A leucine on a helix, with a histidine beside it, marks this site on a response regulatory domain-containing protein from Herbiconiux. Every structure here is predicted, and every verdict on binding is computed from those structures rather than measured.

Target: MGIQLSVSAPEGARVAIVSKDALFTGGLRHWLGSNDPQLDVVLAATSWGDLLHDPDFPTDLVILDAASSTRNSVESRVRTLRATGTAVLVMTTTGIGDDPQRAVSAGAFCVLDKSVPLGLIDEMARGAVGLPITHRG

Starting minibinder: MEIKLLKFEKFLIFDDDDDDNYDDDFTLYVFEFEVGKKAEIIIIIMENKKGKIKIKIKIRFFR

In silico complex, binder last:
Amino acid sequence: MGIQLSVSAPEGARVAIVSKDALFTGGLRHWLGSNDPQLDVVLAATSWGDLLHDPDFPTDLVILDAASSTRNSVESRVRTLRATGTAVLVMTTTGIGDDPQRAVSAGAFCVLDKSVPLGLIDEMARGAVGLPITHRG
Amino acid sequence: MEIKLLKFEKFLIFDDDDDDNYDDDFTLYVFEFEVGKKAEIIIIIMENKKGKIKIKIKIRFFR
Repeated sequence: MGIQLSVSAPEGARVAIVSKDALFTGGLRHWLGSNDPQLDVVLAATSWGDLLHDPDFPTDLVILDAASSTRNSVESRVRTLRATGTAVLVMTTTGIGDDPQRAVSAGAFCVLDKSVPLGLIDEMARGAVGLPITHRG
Repeated sequence: MEIKLLKFEKFLIFDDDDDDNYDDDFTLYVFEFEVGKKAEIIIIIMENKKGKIKIKIKIRFFR
């Protein structure tokens, strides 16, 4: 039986990115490492199960790419993360419709298209974990 | 020091991420406790179908 302990720091946030889109993950991780040291990407996973099994989970925030096909609905994944005390940002590649409402109703902070500027993702991630929003022009 | 259970939830997790039909599904149990009105403890128990258990504990202090 393995036991793992995590303690959240009040002035920063540990972040996980869950996506099969390696260009998105690598770009966002690099951008945040270069531009926002308070958002520490400690974990990048390509599947829901790999996220939950990772020794660095739980994190303070999960940035969840909803484009991946899975038997776990976006709503169930968001509710699970919220139950663990984890803030959730949902990323999508499709147009906005009823699906953004379902993710937010399940507890996601917001839903963003993956093509938005990385600085906007940074701003929303900060909002999701209660950090002040920084202006990047 | 008082410990109060605030919430318990159970989730079925499908862990067969497209490429395989392996039966890697597992159950996730989440317990949330309040400790002395100063901290929240979240206990996450992951149980696979073979009965193997992993336990993760998250502590968050209130401000």

The binder lays a four-stranded sheet across target L52, H53, P58, A83 and T84, pairing its fourth strand with the target's N-terminal strand. Each variant mutates the template, the best binder so far, and only an improvement is carried forward.

## E32R/M46Y

What do E32R and M46Y do to the starting design? They make it more likely to bind, by the model, and this variant becomes the template. Y46 keeps methionine's packing against target L52 and H53 and adds a hydrogen bond to the L52 backbone. R32 reaches the backbone of target R82, where glutamate had no stable partner. Binder K54 also gains a bond to target H53. Either mutation could be responsible.

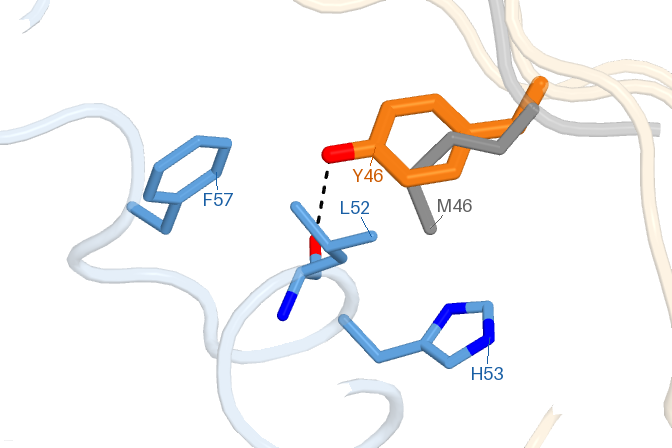
M46Y beside target L52, H53 and F57, with the old side chain gray, the new one orange and target residues blue. In every panel, a dashed line is a polar contact in that particular model; the text follows the consensus of the predictions, so the two can differ.

## F14Q/K56E

How does F14Q/K56E fare? It is computed to be strongly unfavorable. In the template, loop residue F14 rests against target R71 and N72, while K56 bonds to the backbone of target L52, D54 and F57. The variant cannot be placed reliably, but glutamate's inability to donate such bonds is a plausible cause.

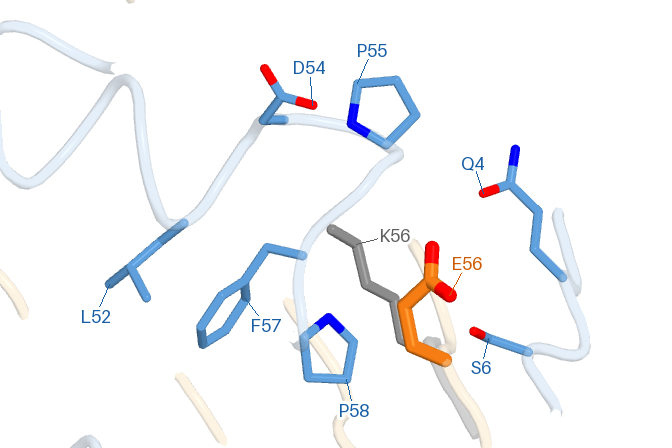
K56E near target Q4, L52, D54 and F57.

## F14H/K58L

What follows from F14H/K58L? The pair is computed to be neutral. H14 preserves phenylalanine's contacts with target R71 and N72. L58 gives up lysine's bonds to the backbone of target T59, T84 and G85 but lies against S6 and P58, which may compensate.

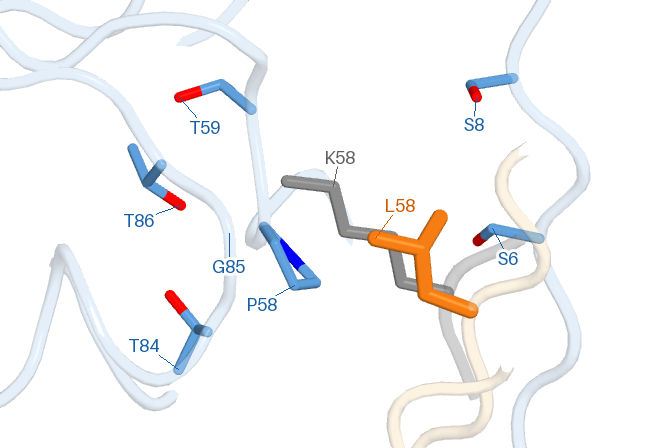
K58L among target S6, P58, T59, T84 and G85.

## I13Y/R32K

How does I13Y/R32K compare? By the model, it is far less likely to bind. Y13, on the first strand, adds target W48 to its L52 contact, but binder F14 and F26 lose packing, perhaps displaced by the larger ring. K32 also drops arginine's bond to target R82.

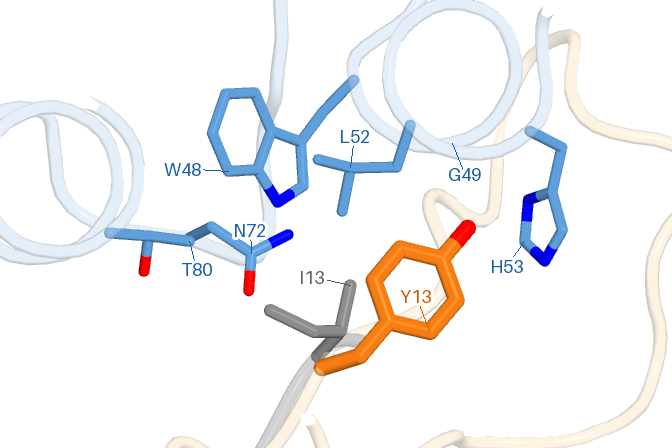
I13Y beside target W48 and L52.

## D18W/K56F

What is the effect of D18W/K56F? It is computed to be highly unfavorable. Loop position 18 has no lasting contact before or after. F56 touches target Q4 and P58 but cannot bond to the backbone of L52, D54 and F57, suggesting that this pocket suits lysine's ammonium group.

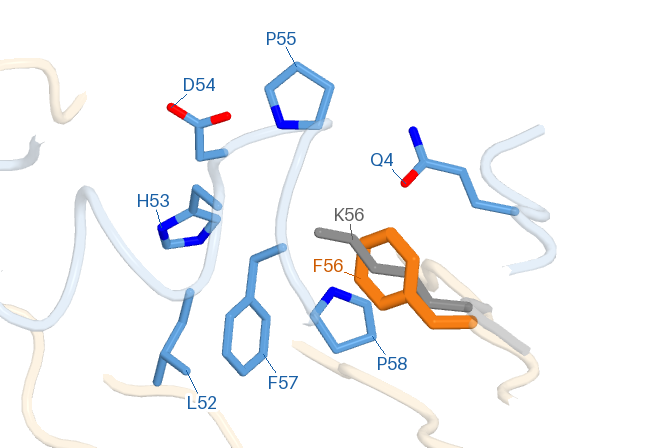
K56F near target Q4, L52, D54, F57 and P58.

## Y46W/I55E

Where does Y46W/I55E lead? The variant is less likely to bind, by the model. W46 holds on to target L52 but loses H53. E55 only grazes the target strand, where isoleucine covered I3 and paired with the G2 and Q4 backbone. Either loss could explain the decline.

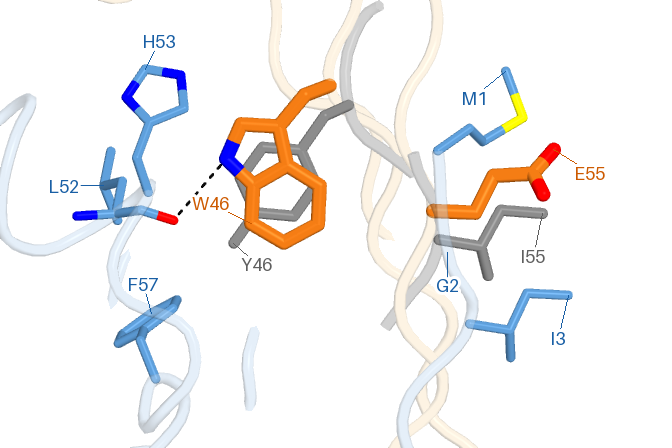
Y46W and I55E with target G2, I3, L52 and H53.

## D16E/R60K

Does D16E/R60K change the prediction? It is computed to be neutral. The longer E16 extends the loop's hydrogen bonding from target T70 to S69, R71 and N72, and K60 keeps arginine's bond to target G85. Exposed polar bonds may gain little over bonds to water.

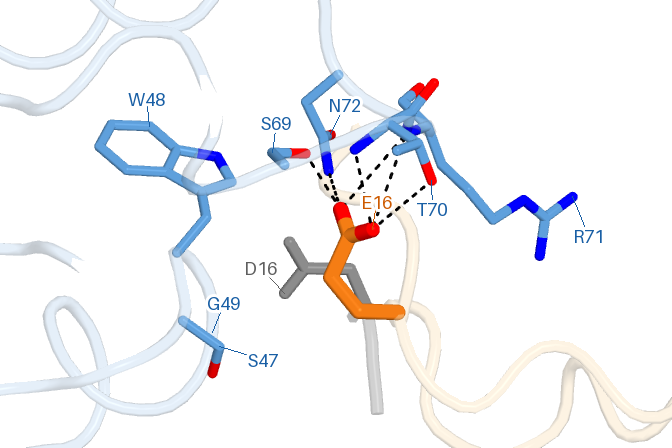
D16E beside target S69, T70, R71 and N72.

## I44Y/I55S

What happens with I44Y/I55S? Binding becomes much less likely, by the model. Y44 retains contact with target P58 and T84 and adds a bond to the T84 backbone, yet binder L28 and V30 lose packing, possibly through crowding. S55 abandons the pairing with target G2 and Q4, hinting that isoleucine helps hold this end of the strand.

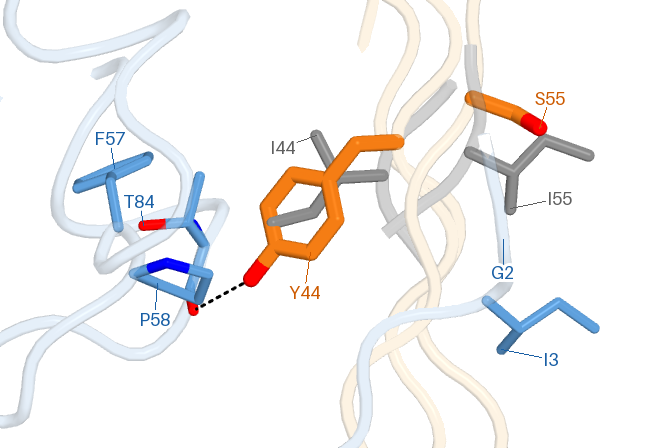
I55S and I44Y with target G2, I3, P58 and T84.

## I13L/I44A

How does the template respond to I13L/I44A? The change is computed to be strongly unfavorable. I13 covered target L52, and I44 covered target P58 and T84. Reshaping one and shortening the other may spoil the hydrophobic fit, though no dependable complex emerges to show it.

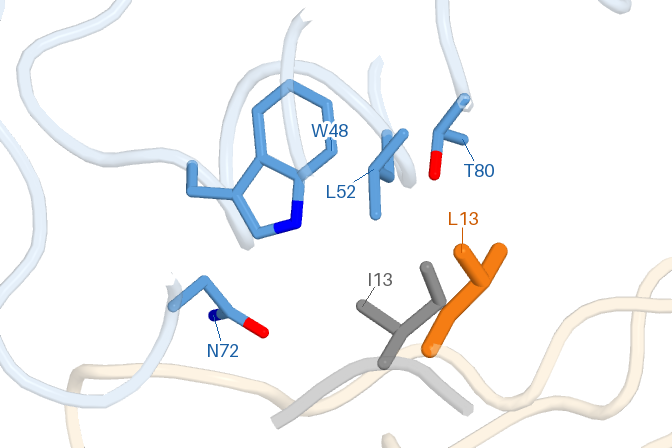
I13L near target W48, L52, N72 and T80.

## F11R/R32A

What about F11R/R32A? By the model, it is about as likely to bind as the template. R11 keeps phenylalanine's packing against target R79 and T80 and bonds to S76 and T80, while binder K7 and E9 take over at target A83. A32 loses the bond to target R82, which appears dispensable in this setting.

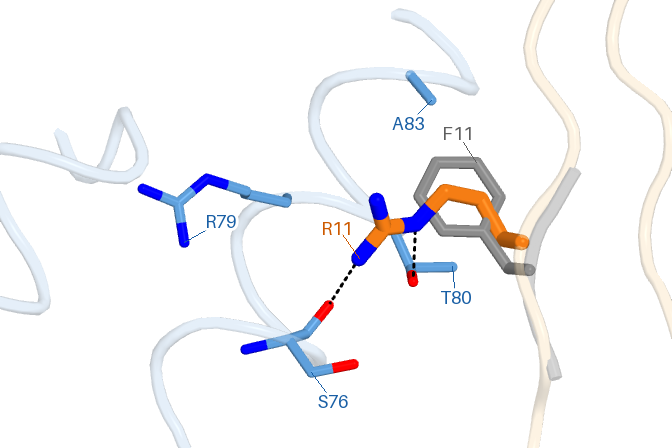
F11R beside target S76, R79, T80 and A83.

## Y22F/F26L

Does Y22F/F26L shift the balance? The computed effect is neutral. Loop residue 22 moves from target R71 to G49 and H53, while the smaller L26 keeps target H53 but releases L52. These changes may offset each other.

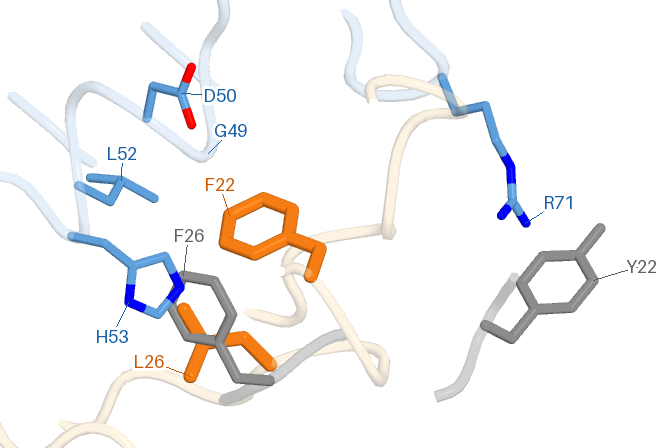
F26L and Y22F with target G49, L52, H53 and R71.

## E9D/L12V

What comes of E9D/L12V on the first strand? Binding is about equally likely, by the model. D9 settles against target A83, which glutamate only brushed, and V12 skims target N72 as leucine did. Both positions seem peripheral.

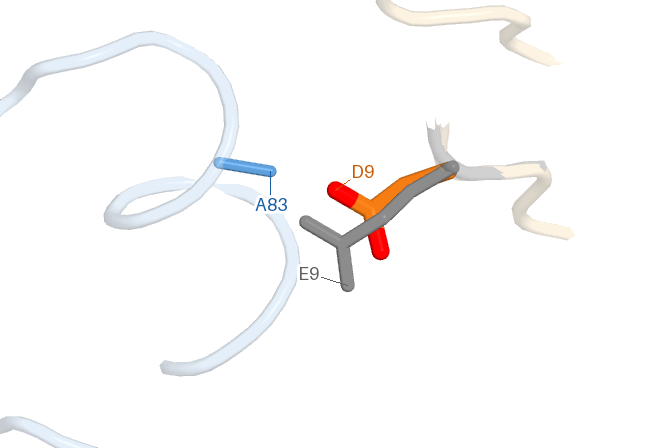
E9D beside target A83.

## Y46R/K58I

How does Y46R/K58I perform? It is computed to be unfavorable. R46 bonds to target L52 and H53 but lacks tyrosine's packing against L52. I58 keeps target P58 and loses lysine's hydrogen bonds. Since the K58L variant tolerates that same loss, position 46 is the likelier cause.

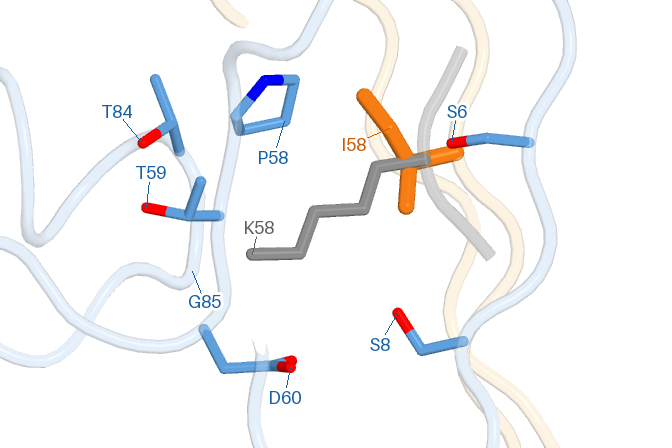
K58I among target P58, T59, T84 and G85.

## D19S/V30A

What does D19S/V30A bring? The likelihood of binding hardly moves, by the model. S19 loses only a faint contact with target R71. A30 still meets target A83 but falls short of T84, perhaps offset by binder L28 reaching target T80.

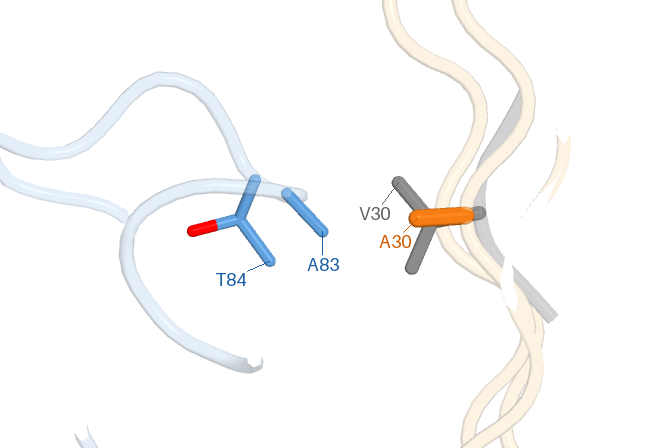
V30A beside target A83 and T84.

## L12Y/D18Q

Does L12Y/D18Q make a difference? It is computed to be neutral. Y12 remains at the fringe of target N72, and Q18 just brushes target D50, so neither seems placed to contribute much.

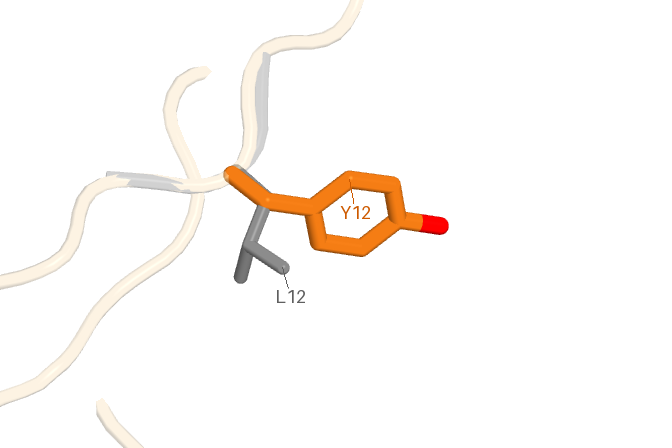
L12Y, with no target residue close enough to be drawn.

## Y46E/I59A

Where does Y46E/I59A leave the design? It is less likely to bind, by the model. E46 bonds to target H53 but loses L52, whose greasy side chain is probably a poor match for a carboxylate. A59 also loses packing against target L5 and a backbone bond to S8.

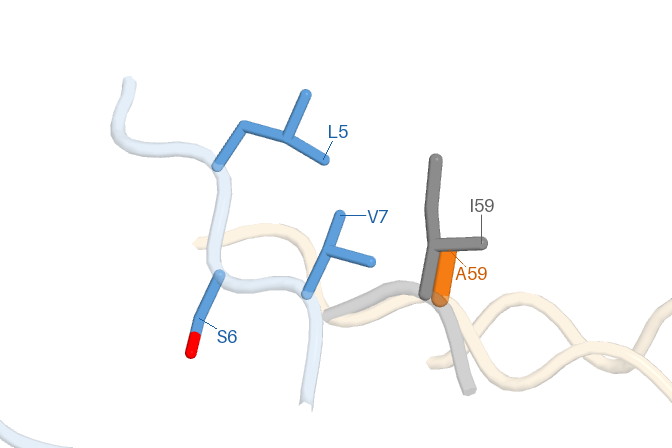
I59A beside target L5, S6 and V7.

## V30I/I59V

What results from V30I/I59V? The pair is computed to be neutral. I30 covers target A83 and T84 as valine did. V59 loses the same target L5 and S8 contacts as A59, which points toward Y46E as the previous variant's main liability.

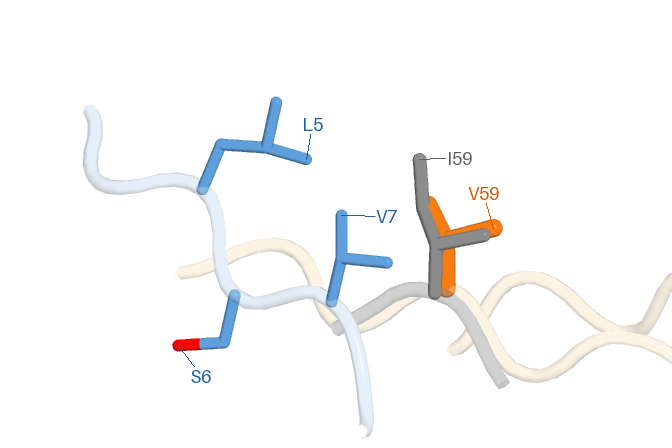
I59V beside target L5, S6 and V7.

## K7S/K58H

How does K7S/K58H turn out? It is computed to be favorable and becomes the template. Binder position 7 has no stable contact either way. H58 keeps target P58 and trades lysine's bonds for hydrogen bonds to target S6 and S8, with packing along S6, V7 and S8. Binder R60 picks up the released backbone of target T59. The polar ring plausibly reinforces the strand pairing, although K58H is never tested alone.

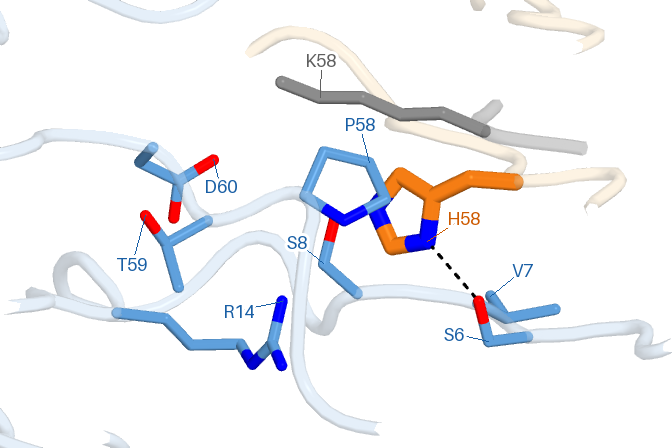
K58H among target S6, V7, S8 and P58.

## What this target wants

The best design overall carries K7S/E32R/M46Y/K58H: MEIKLLSFEKFLIFDDDDDDNYDDDFTLYVFRFEVGKKAEIIIIIYENKKGKIKIKIHIRFFR

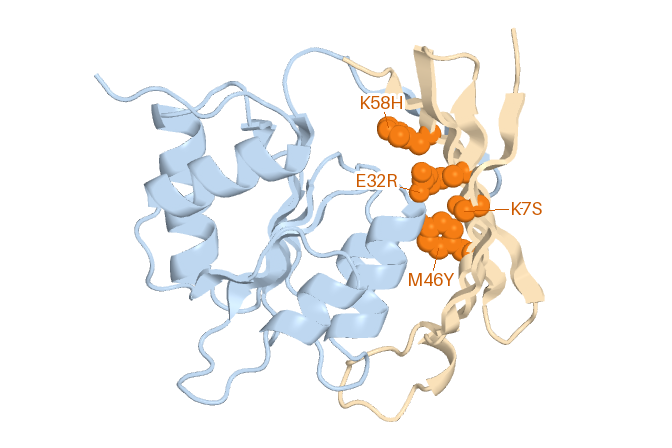
The final complex, with the target pale blue, the binder pale orange and side chains that differ from the start as orange spheres.

The predictions favor a binder whose residues 55 to 59 pair with the target's N-terminal strand. They favor isoleucine at 55, lysine at 56 to bond with the backbone of target L52, D54 and F57, and histidine at 58 to reach target S6 and S8. Across the sheet, they favor I13 and Y46 over target L52, and I44 over target P58 and T84. Because the mutations come in pairs, these individual assignments are inferences.

Variants that replace binder K56, put a polar residue at 55, reshape I13 or I44, or bring charge or tryptophan to 46 all lower predicted binding. Binder positions 9, 12, 16 and 30 appear more forgiving, and extra hydrogen bonds alone do not ensure a computed gain.